The target is the large ribosomal subunit protein bL25 (L25 domain-containing protein) from Paenibacillus.

Target sequence: MALALQAERRVTETKGQLRQLRANGKVPGIVYGNGEENVPIVVDEKKLHPILAYHADSIVELDIPGIGTKQVRIESVQRDCLVGKCEHIDFRLVRGEADAGSKEAAEAEVDAARLEASAATES

Starting nanobody, numbered sequentially along the chain: QVQLQESGGGLVQAGGSLRLSCAASGRNIDIHMTGWYRQAPGKERELVATITSSGFIDYADSVRGRFTIARDNAKNTVYLQMNSLNPEDTAVYYCNAFVFDDDLGDDYMYWGQGTQVTVSS

Folding the sequences together gives this model.
């Protein structure tokens, strides 16, 4: 089943931008993964809502004008604590055909204790 | 407002190791994700590694298995451990942070000034 969602690129250095986007029925987000540079985006809240409600673990075809269509999964959702409204959404790029339904984040955990041990050795 | 300070760069022999640090300071230091990028002379800037606040980690294929990114939340510092360095890793390394400011409803992308890494053959 094809789950499609249109997104638009956005800038991230303008004060007050996210509040205006949310007031206009948009949800800010970011796309990352697959060794690619991060892309700040915005999507329509009304179109995002059913994906969050019923298909949150599905692959989504994210259409970004100027970049093209990317296959992504929902990685993280930040919600308003009062009403559960989506405040920001992270999409992770699906890594090729080998990574459809991937558990890469669950597989690769960064342990701060390991790096702290390396830091102590260097000092 | 957040400031990023890279350190740990320098000159190293091929096959050697370096550890870069990216220390974040300022108000509202709730960092959503941190990345390391590099730019060699005459080349475009490229992603090296990313770590998110949720613990997702990504690496460019050219460094996978040799570089390790890690985060120390108590110090607001992200590290890049670079092993098995070769001359092609020579570049200016930049850290970058994506920060949410929940009080203002904004997000920001911050960049450090960069630290030079030079790998001699």
């Amino acid at each position: 089943m094809a789950l499609a969602l249109q997104a638009e690129r956005r800038v991230t250095e303008t004060k007050g931008q996210l509040r205006q986007l949310r007031a206009n029925g948009k949800v800010p987000g970011i796309v990352y993964g697959n060794g690619e540079e991060n892309v700040p985006i915005v999507v329509d809240e009304k179109k995002l809502h059913p994906i969050l409600a019923y298909h949150a673990d599905s692959i989504v075809e994210l259409d970004i004008p100027g970049i093209g269509t990317k296959q992504v999964r929902i990685e993280s959702v930040q919600r308003d604590c009062l009403v559960g409204k989506c405040e920001h959404i992270d999409f992770r790029l699906v890594r090729g055909e080998a990574d459809a339904g991937s558990k890469e984040a669950a597989e690769a955990e960064v342990d701060a204790a390991r790096l702290e041990a390396s830091a102590a050795t260097e000092s | 407002q957040v400031q990023l300070q890279e350190s740990g760069g320098g000159l190293v022999q091929a096959g050697g190791s370096l550890r870069l640090s990216c220390a974040a300071s300022g108000r509202n230091i709730d960092i959503h994700m941190t990345g390391w990028y590099r730019q060699a002379p005459g080349k475009e800037r490229e992603l090296v590694a990313t770590i998110t606040s949720s613990g997702f980690i990504d690496y460019a294929d050219s460094v996978r298995g040799r570089f390790t990114i890690a985060r120390d939340n108590a110090k607001n510092t992200v590290y890049l451990q670079m092993n098995s360095l070769n001359p092609e890793d020579t570049a200016v390394y930049y850290c970058n942070a994506f920060v949410f400011d929940d009080d203002l409803g904004d997000d920001y992308m911050y960049w450090g000034q960069g630290t030079q890494v030079t790998v001699s053959s």

All structures and outcomes here come from a prediction model, not from measurement, and real binding may differ.

The first candidate is F56L in the binder's CDR2, where the phenylalanine rests against target Y32, G33 and R92. The substitution is predicted to destabilize the complex severely, and the starting design remains the parent, on which the next candidate is built. No reliable binding mode emerges. Leucine keeps the hydrophobicity but probably cannot replace a flat ring beside a tyrosine and an arginine.

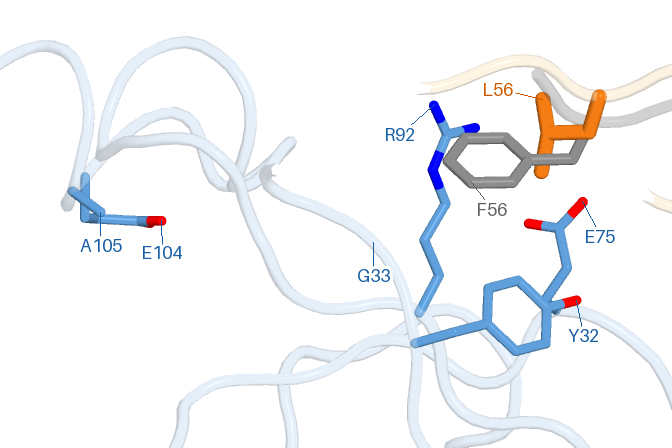
F56L near target Y32, G33 and R92, with the old side chain gray, the new one orange and target residues blue. Here and below, any dashes link polar atoms that lie close in one sampled model; the description keeps to bonds found in a majority of the models.

Next come H32G in CDR1 and Y108L in CDR3. The histidine lies against target D90 and hydrogen bonds to it, while the tyrosine only grazes target T12. Predicted affinity is much lower, and both are discarded. The model cannot place this binder with any certainty. Losing the histidine's bond is the likelier cause, though the pairing leaves that unproven.

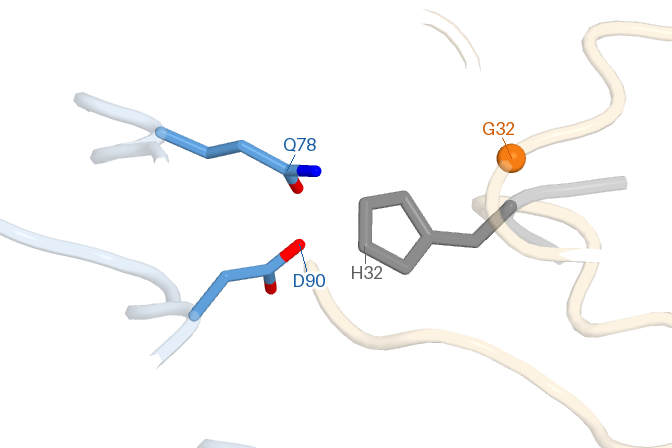
H32G beside target Q78 and D90.

I57T and G105D alter a CDR2 residue with no consistent target contact and a CDR3 glycine that brushes target L18, R19 and R22. The predicted effect is positive, and this candidate becomes the parent. Binder D105 forms a salt bridge with R19 and a backbone hydrogen bond with L18. Nearby, the backbone of binder L104 switches its bond from R19 to R22, and binder D106 lets go of target Q17. An acid plausibly suits this arginine-bearing helix, although T57, still without steady contact, could contribute indirectly.

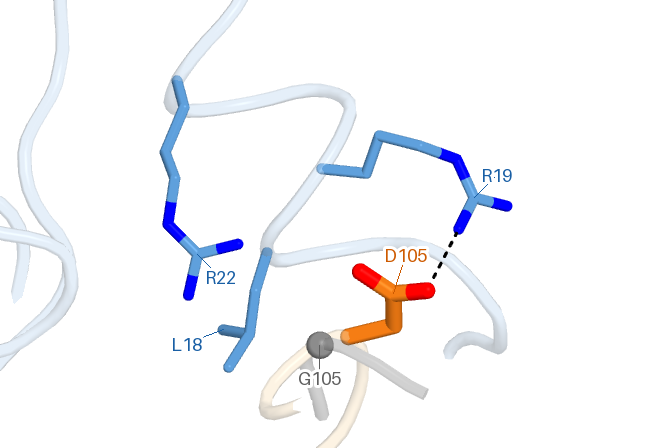
G105D with target L18, R19 and R22.

N96H changes a residue at the base of CDR3 that is only marginally in contact with target N38. It is predicted to be harmless but no improvement, so the parent stays. The histidine is just as peripheral, which probably explains the indifference.

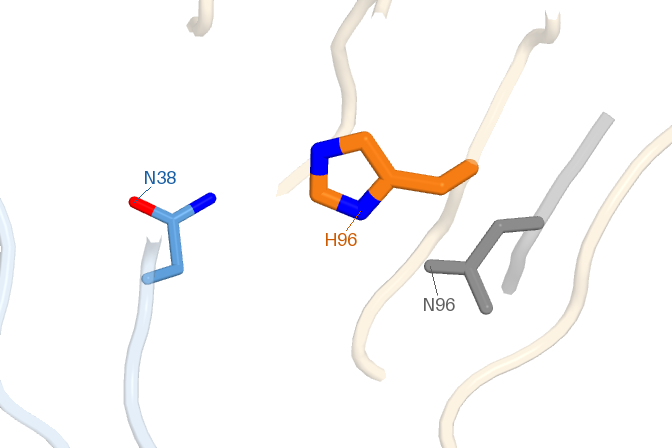
N96H next to target N38.

M33K and F100H replace a CDR1 methionine nestled against target I30, Y32 and N38 and a CDR3 phenylalanine lying on target Q78 and H88. This candidate is predicted to bind far worse and is dropped. It has no dependable docked structure. Both substitutions put polar groups where nonpolar side chains were packed, and partly burying a lysine's charge could be especially costly, but either may be responsible.

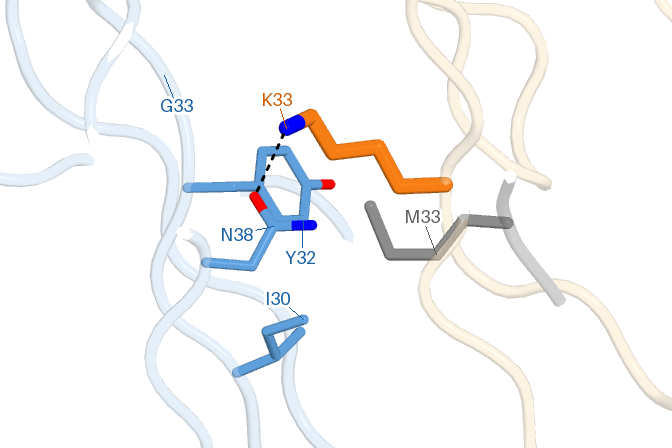
M33K among target I30, Y32, G33 and N38.

D58I is paired with F100M, which again removes the ring from target Q78 and H88. The binder's D58, in CDR2, sits against target G33 and N34 and hydrogen bonds to the backbone of N34 and G35. The pair is predicted to be very harmful, and neither is kept. The model finds no convincing arrangement. Isoleucine cannot accept hydrogen bonds and methionine lacks an aromatic face, so there are plausible losses at both sites.

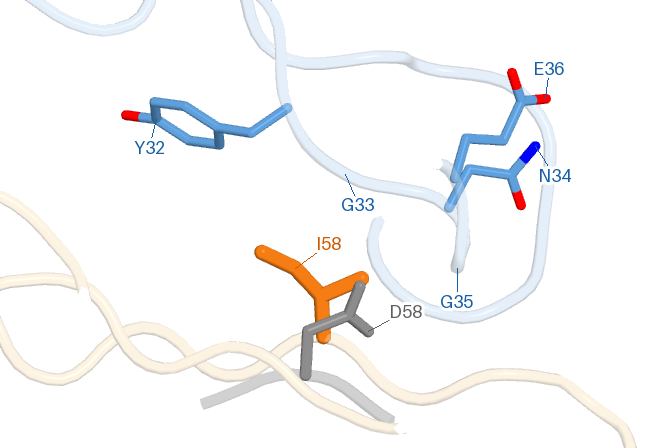
D58I at the target segment from Y32 to E36.

D58N revisits that aspartate, together with F98N in CDR3, where the phenylalanine contacts target I30 and H88. Predicted affinity is essentially unchanged, and the parent is retained. Binder N58 bonds to the backbone of target N34, G35 and E36, whereas N98 has no lasting contact. The nanobody shifts, bringing its L47 onto target E37 and its L104 onto E87, while its D61 loses a salt bridge to R95. Asparagine seems able to do the aspartate's backbone bonding, and the new contacts may offset the missing ring.

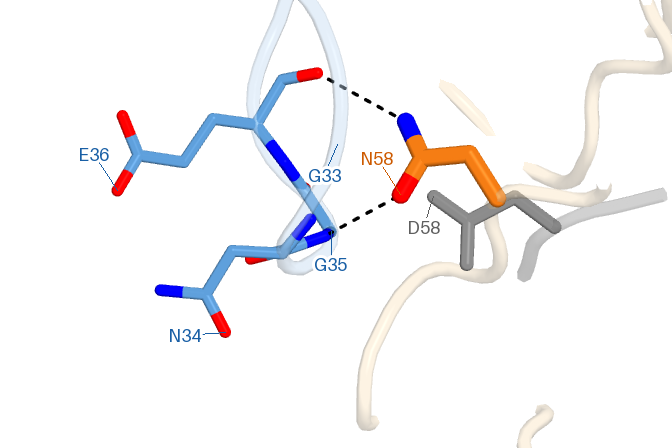
D58N with target G33, N34, G35 and E36.

M33L and F56Y act on either side of target Y32: the methionine also touches target I30 and N38, and the phenylalanine G33 and R92. Together they are predicted to stabilize the complex, and both are carried forward. Each new residue keeps its predecessor's partners. Binder T50 gains a hydrogen bond to target N38, while the D61 salt bridge to R95 and the D105 backbone bond to L18 disappear. A subtly better fit around Y32 is possible, but the contacts neither explain the gain clearly nor assign it to one substitution.

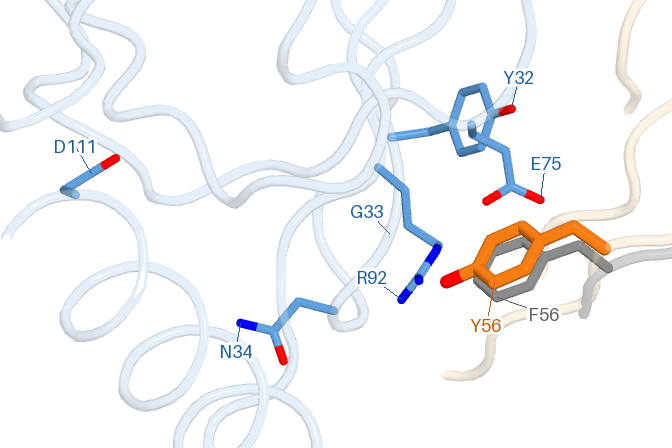
F56Y near target Y32, G33 and R92.

D58E lengthens the acid that grips the backbone of target N34 and G35. The predicted effect is strongly negative, so the aspartate stays. No trustworthy complex is obtained. With the charge unchanged, the extra methylene is the natural suspect, since it would carry the carboxylate beyond the position suited to those backbone bonds.

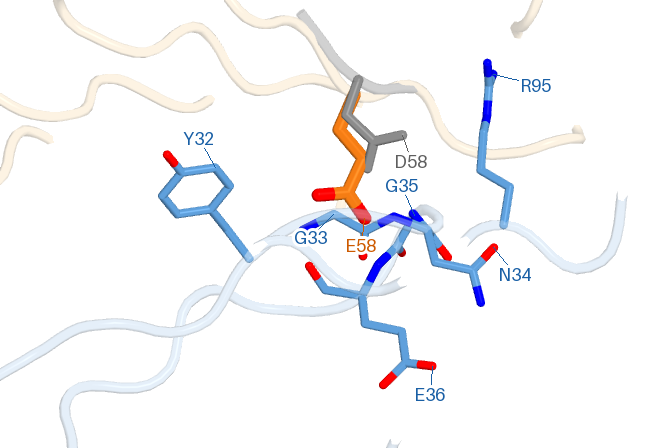
D58E laid onto the earlier design's pose, beside target G33, N34, G35 and R95.

H32Y exchanges the histidine bonded to target D90 for a larger aromatic residue. The candidate is predicted to bind much worse and is set aside. Its placement on the target is uncertain. Tyrosine can donate a hydrogen bond, but from farther out and with more bulk. Taken with the earlier glycine candidate, this suggests that the site depends on histidine's particular size and geometry.

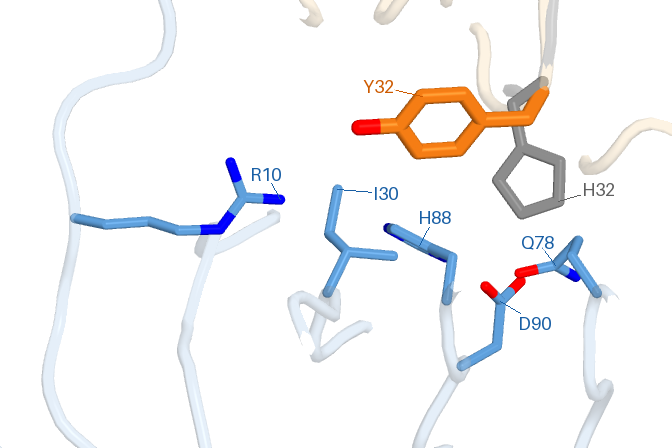
H32Y laid onto the earlier design's pose, near target Q78, H88 and D90.

With F100T, the ring on target Q78 and H88 is changed on its own. This is predicted to destabilize the complex greatly, and the parent is unchanged. Threonine hardly reaches Q78 and leaves H88 uncovered. Binder Y37 and T50 also lose hydrogen bonds to target N38, although binder D61 regains its salt bridge with R95. The phenylalanine appears to be an anchor whose removal is felt across the interface.

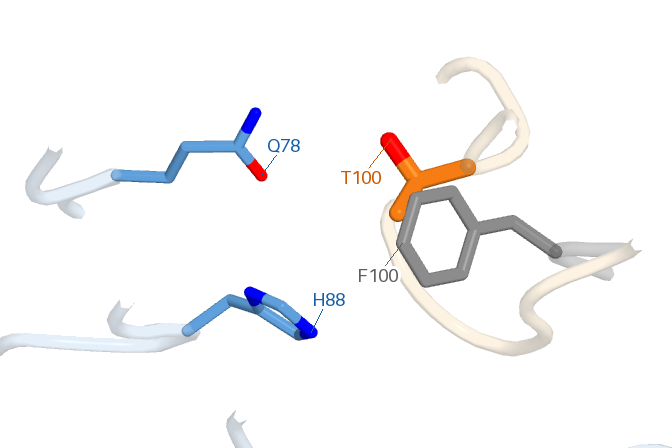
F100T with target Q78 and H88.

L33I and M109T involve the leucine against target I30, Y32 and N38 and a CDR3 methionine against target N38 and P40. Predicted affinity is lower, and neither is adopted. Isoleucine keeps I30 and Y32 but loses N38, and threonine merely skims target T12. Binder Y37 and T50 lose their bonds to N38 too. Binder D105 and D106 recover backbone bonds to the target helix, but these apparently do not make up for the loosening around N38.

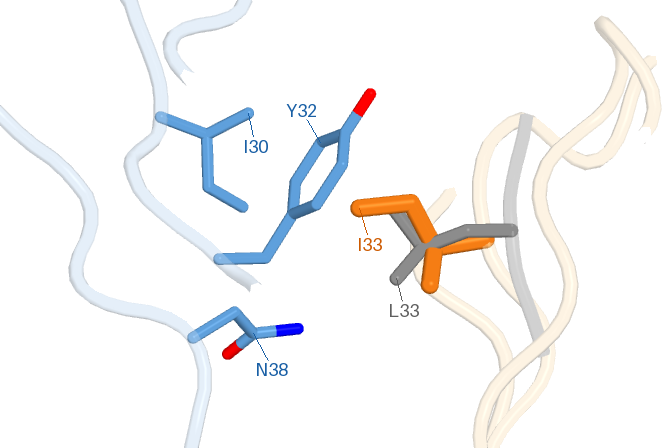
L33I with target I30, Y32 and N38, the old binder laid onto the new pose.

Y108G and M109F remove a tyrosine lightly touching target T12, E13 and K15 and enlarge the methionine on N38 and P40. The combination is predicted to be harmful and is not kept. Binder F109 adds target I30 to those partners, but the nanobody moves: its L33 leaves I30 and N38, and its Y37 leaves E37. New bonds from binder Y37 to N38 and T52 to E75 seem insufficient compensation. The glycine may loosen CDR3, or the new ring may compete with L33.

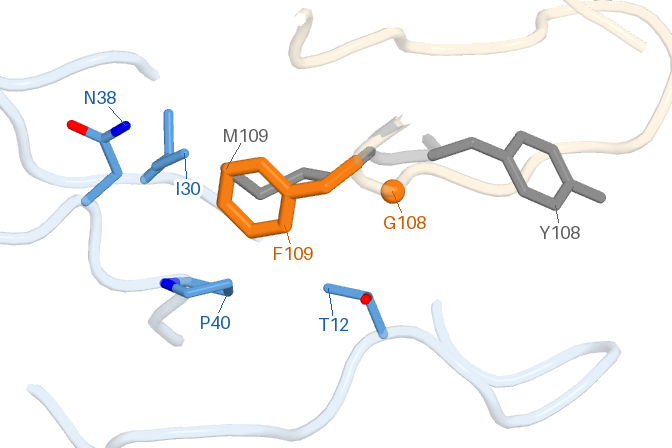
M109F and Y108G near target T12, I30, N38 and P40, the old binder laid onto the new pose.

F98Y adds a hydroxyl to the ring that sits on target I30 and H88. Predicted affinity is higher, making this the new parent. The tyrosine preserves that packing and hydrogen bonds to target R10 and H88. The likely advantage is that polar partners lie within reach of the ring's tip, so the hydroxyl adds bonds without giving up nonpolar contact.

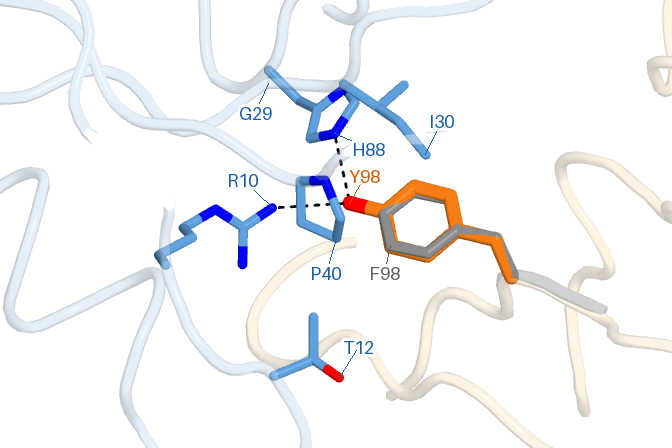
F98Y among target R10, I30, P40 and H88.

T52D and F100Y change a CDR2 threonine resting on target Y32 and the phenylalanine on target Q78 and H88. The predicted effect is heavily negative, and both are rejected. Binder D52 bonds to Y32 but lies near the like charge of target E75. Binder Y100 keeps the old partners, adds target L18 and bonds to R22. The whole nanobody shifts, separating its L33 from I30, L47 from E37 and T50 from N38. Charge repulsion is a reasonable explanation, though the tyrosine could also pull the binder out of place.

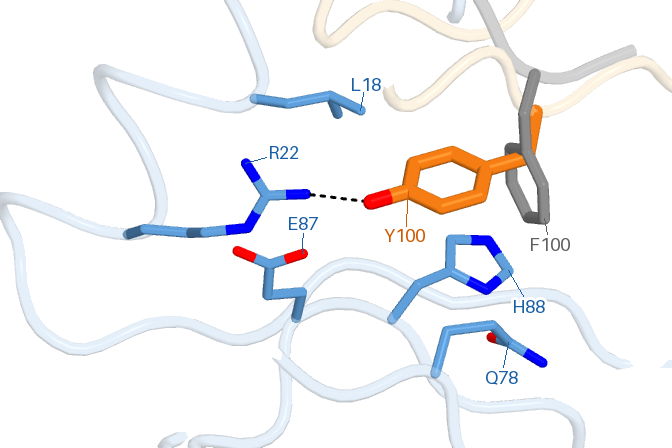
F100Y with target L18, R22, Q78 and H88, the old binder laid onto the new pose.

M109F now appears alone, in a parent whose methionine contacts target P40 and makes a backbone hydrogen bond to T12. The predicted effect is neutral, and methionine is retained. The ring lies on T12 and P40, and binder Y56 regains target G33, but binder L33 loses I30, Y37 its backbone bond to N38, and L47 its contact with G35. These changes seem to cancel. The result points toward Y108G in the earlier pair, although the parent differs.

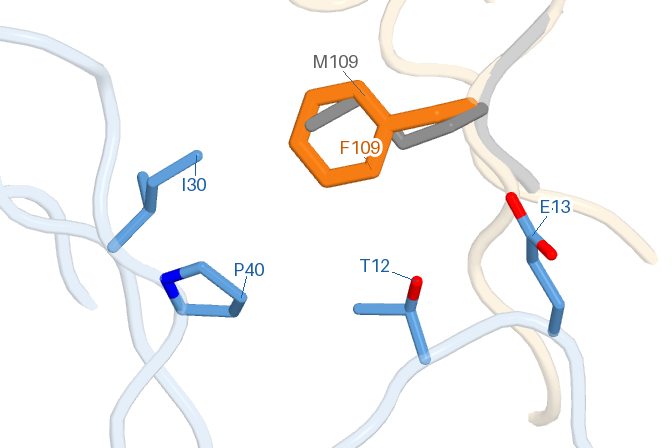
M109F with target T12, I30 and P40, the old binder laid onto the new pose.

D107E extends a CDR3 aspartate that forms a salt bridge with target R10 and fits against T12 and L18. It is predicted to bind worse, so the parent stands. Glutamate keeps the salt bridge and L18 but loses T12, and binder L33 comes away from target I30. The shorter acid probably holds the loop closer while supplying the same charge.

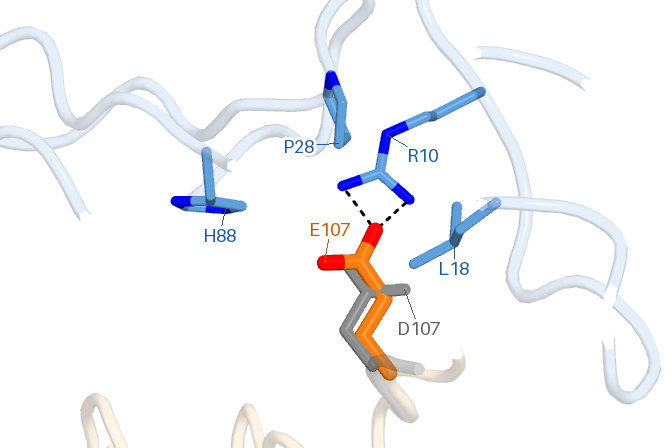
D107E with target R10 and L18, the old binder laid onto the new pose.

D58S and D106E replace two aspartates that bond to target backbone: D58 at N34 and G35, with a salt bridge to R95 in this parent, and D106 at G16. They are predicted to destabilize the complex and are left out. Serine touches only target G33, and glutamate just brushes K15, G16 and L18. Binder L104 loses its bond to target R22, while F100 gains contact with L18. One side chain seems too short and the other too long, though their costs cannot be separated.

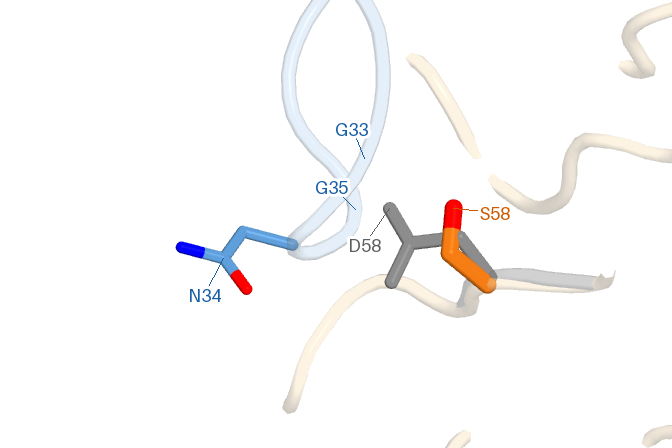
D58S with target G33, N34 and G35, the old binder laid onto the new pose.

The best design overall is the F98Y candidate, which also carries M33L, F56Y, I57T and G105D. It is predicted to bind far better than the starting nanobody, with a confidently modelled interface.

Its sequence: QVQLQESGGGLVQAGGSLRLSCAASGRNIDIHLTGWYRQAPGKERELVATITSSGYTDYADSVRGRFTIARDNAKNTVYLQMNSLNPEDTAVYYCNAYVFDDDLDDDYMYWGQGTQVTVSS

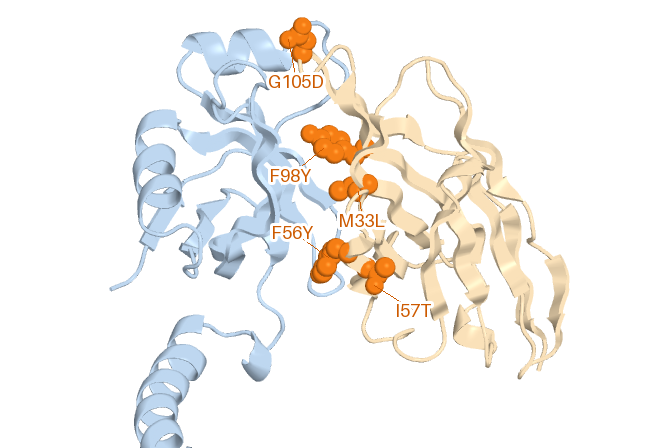
The whole final complex, with the target pale blue, the binder pale orange and side chains that differ from the start as orange spheres.

Against this target, the predictions favor aromatic and nonpolar side chains over the strands. The binder does best with an aromatic ring at 56 against target Y32 and R92, leucine at 33 on I30, Y32 and N38, and phenylalanine at 100 on Q78 and H88. Tyrosine at 98 covers I30 while bonding to R10 and H88, and histidine at 32 supplies the bond to D90. Binder Y37 and T50 hold target N38, and several poorer candidates lose those bonds.

At the target's loops and helix, the predictions favor short polar side chains: aspartate, or perhaps asparagine, at binder position 58 for the N34 and G35 backbone, and aspartate at 107 for R10 and 106 for G16. Aspartate at 105 arrives in an improved pair, though its salt bridge to R19 is not evident in the final model. Positions 96 and 109 tolerate histidine and phenylalanine, respectively, without predicted gain.

The changes to avoid are lengthening the acids at 58 or 107, removing the rings at 56 or 100, and replacing H32. With less certainty, because they come from paired substitutions, the predictions also disfavor a charge at 33, an acid at 52 near target E75, and glycine at 108.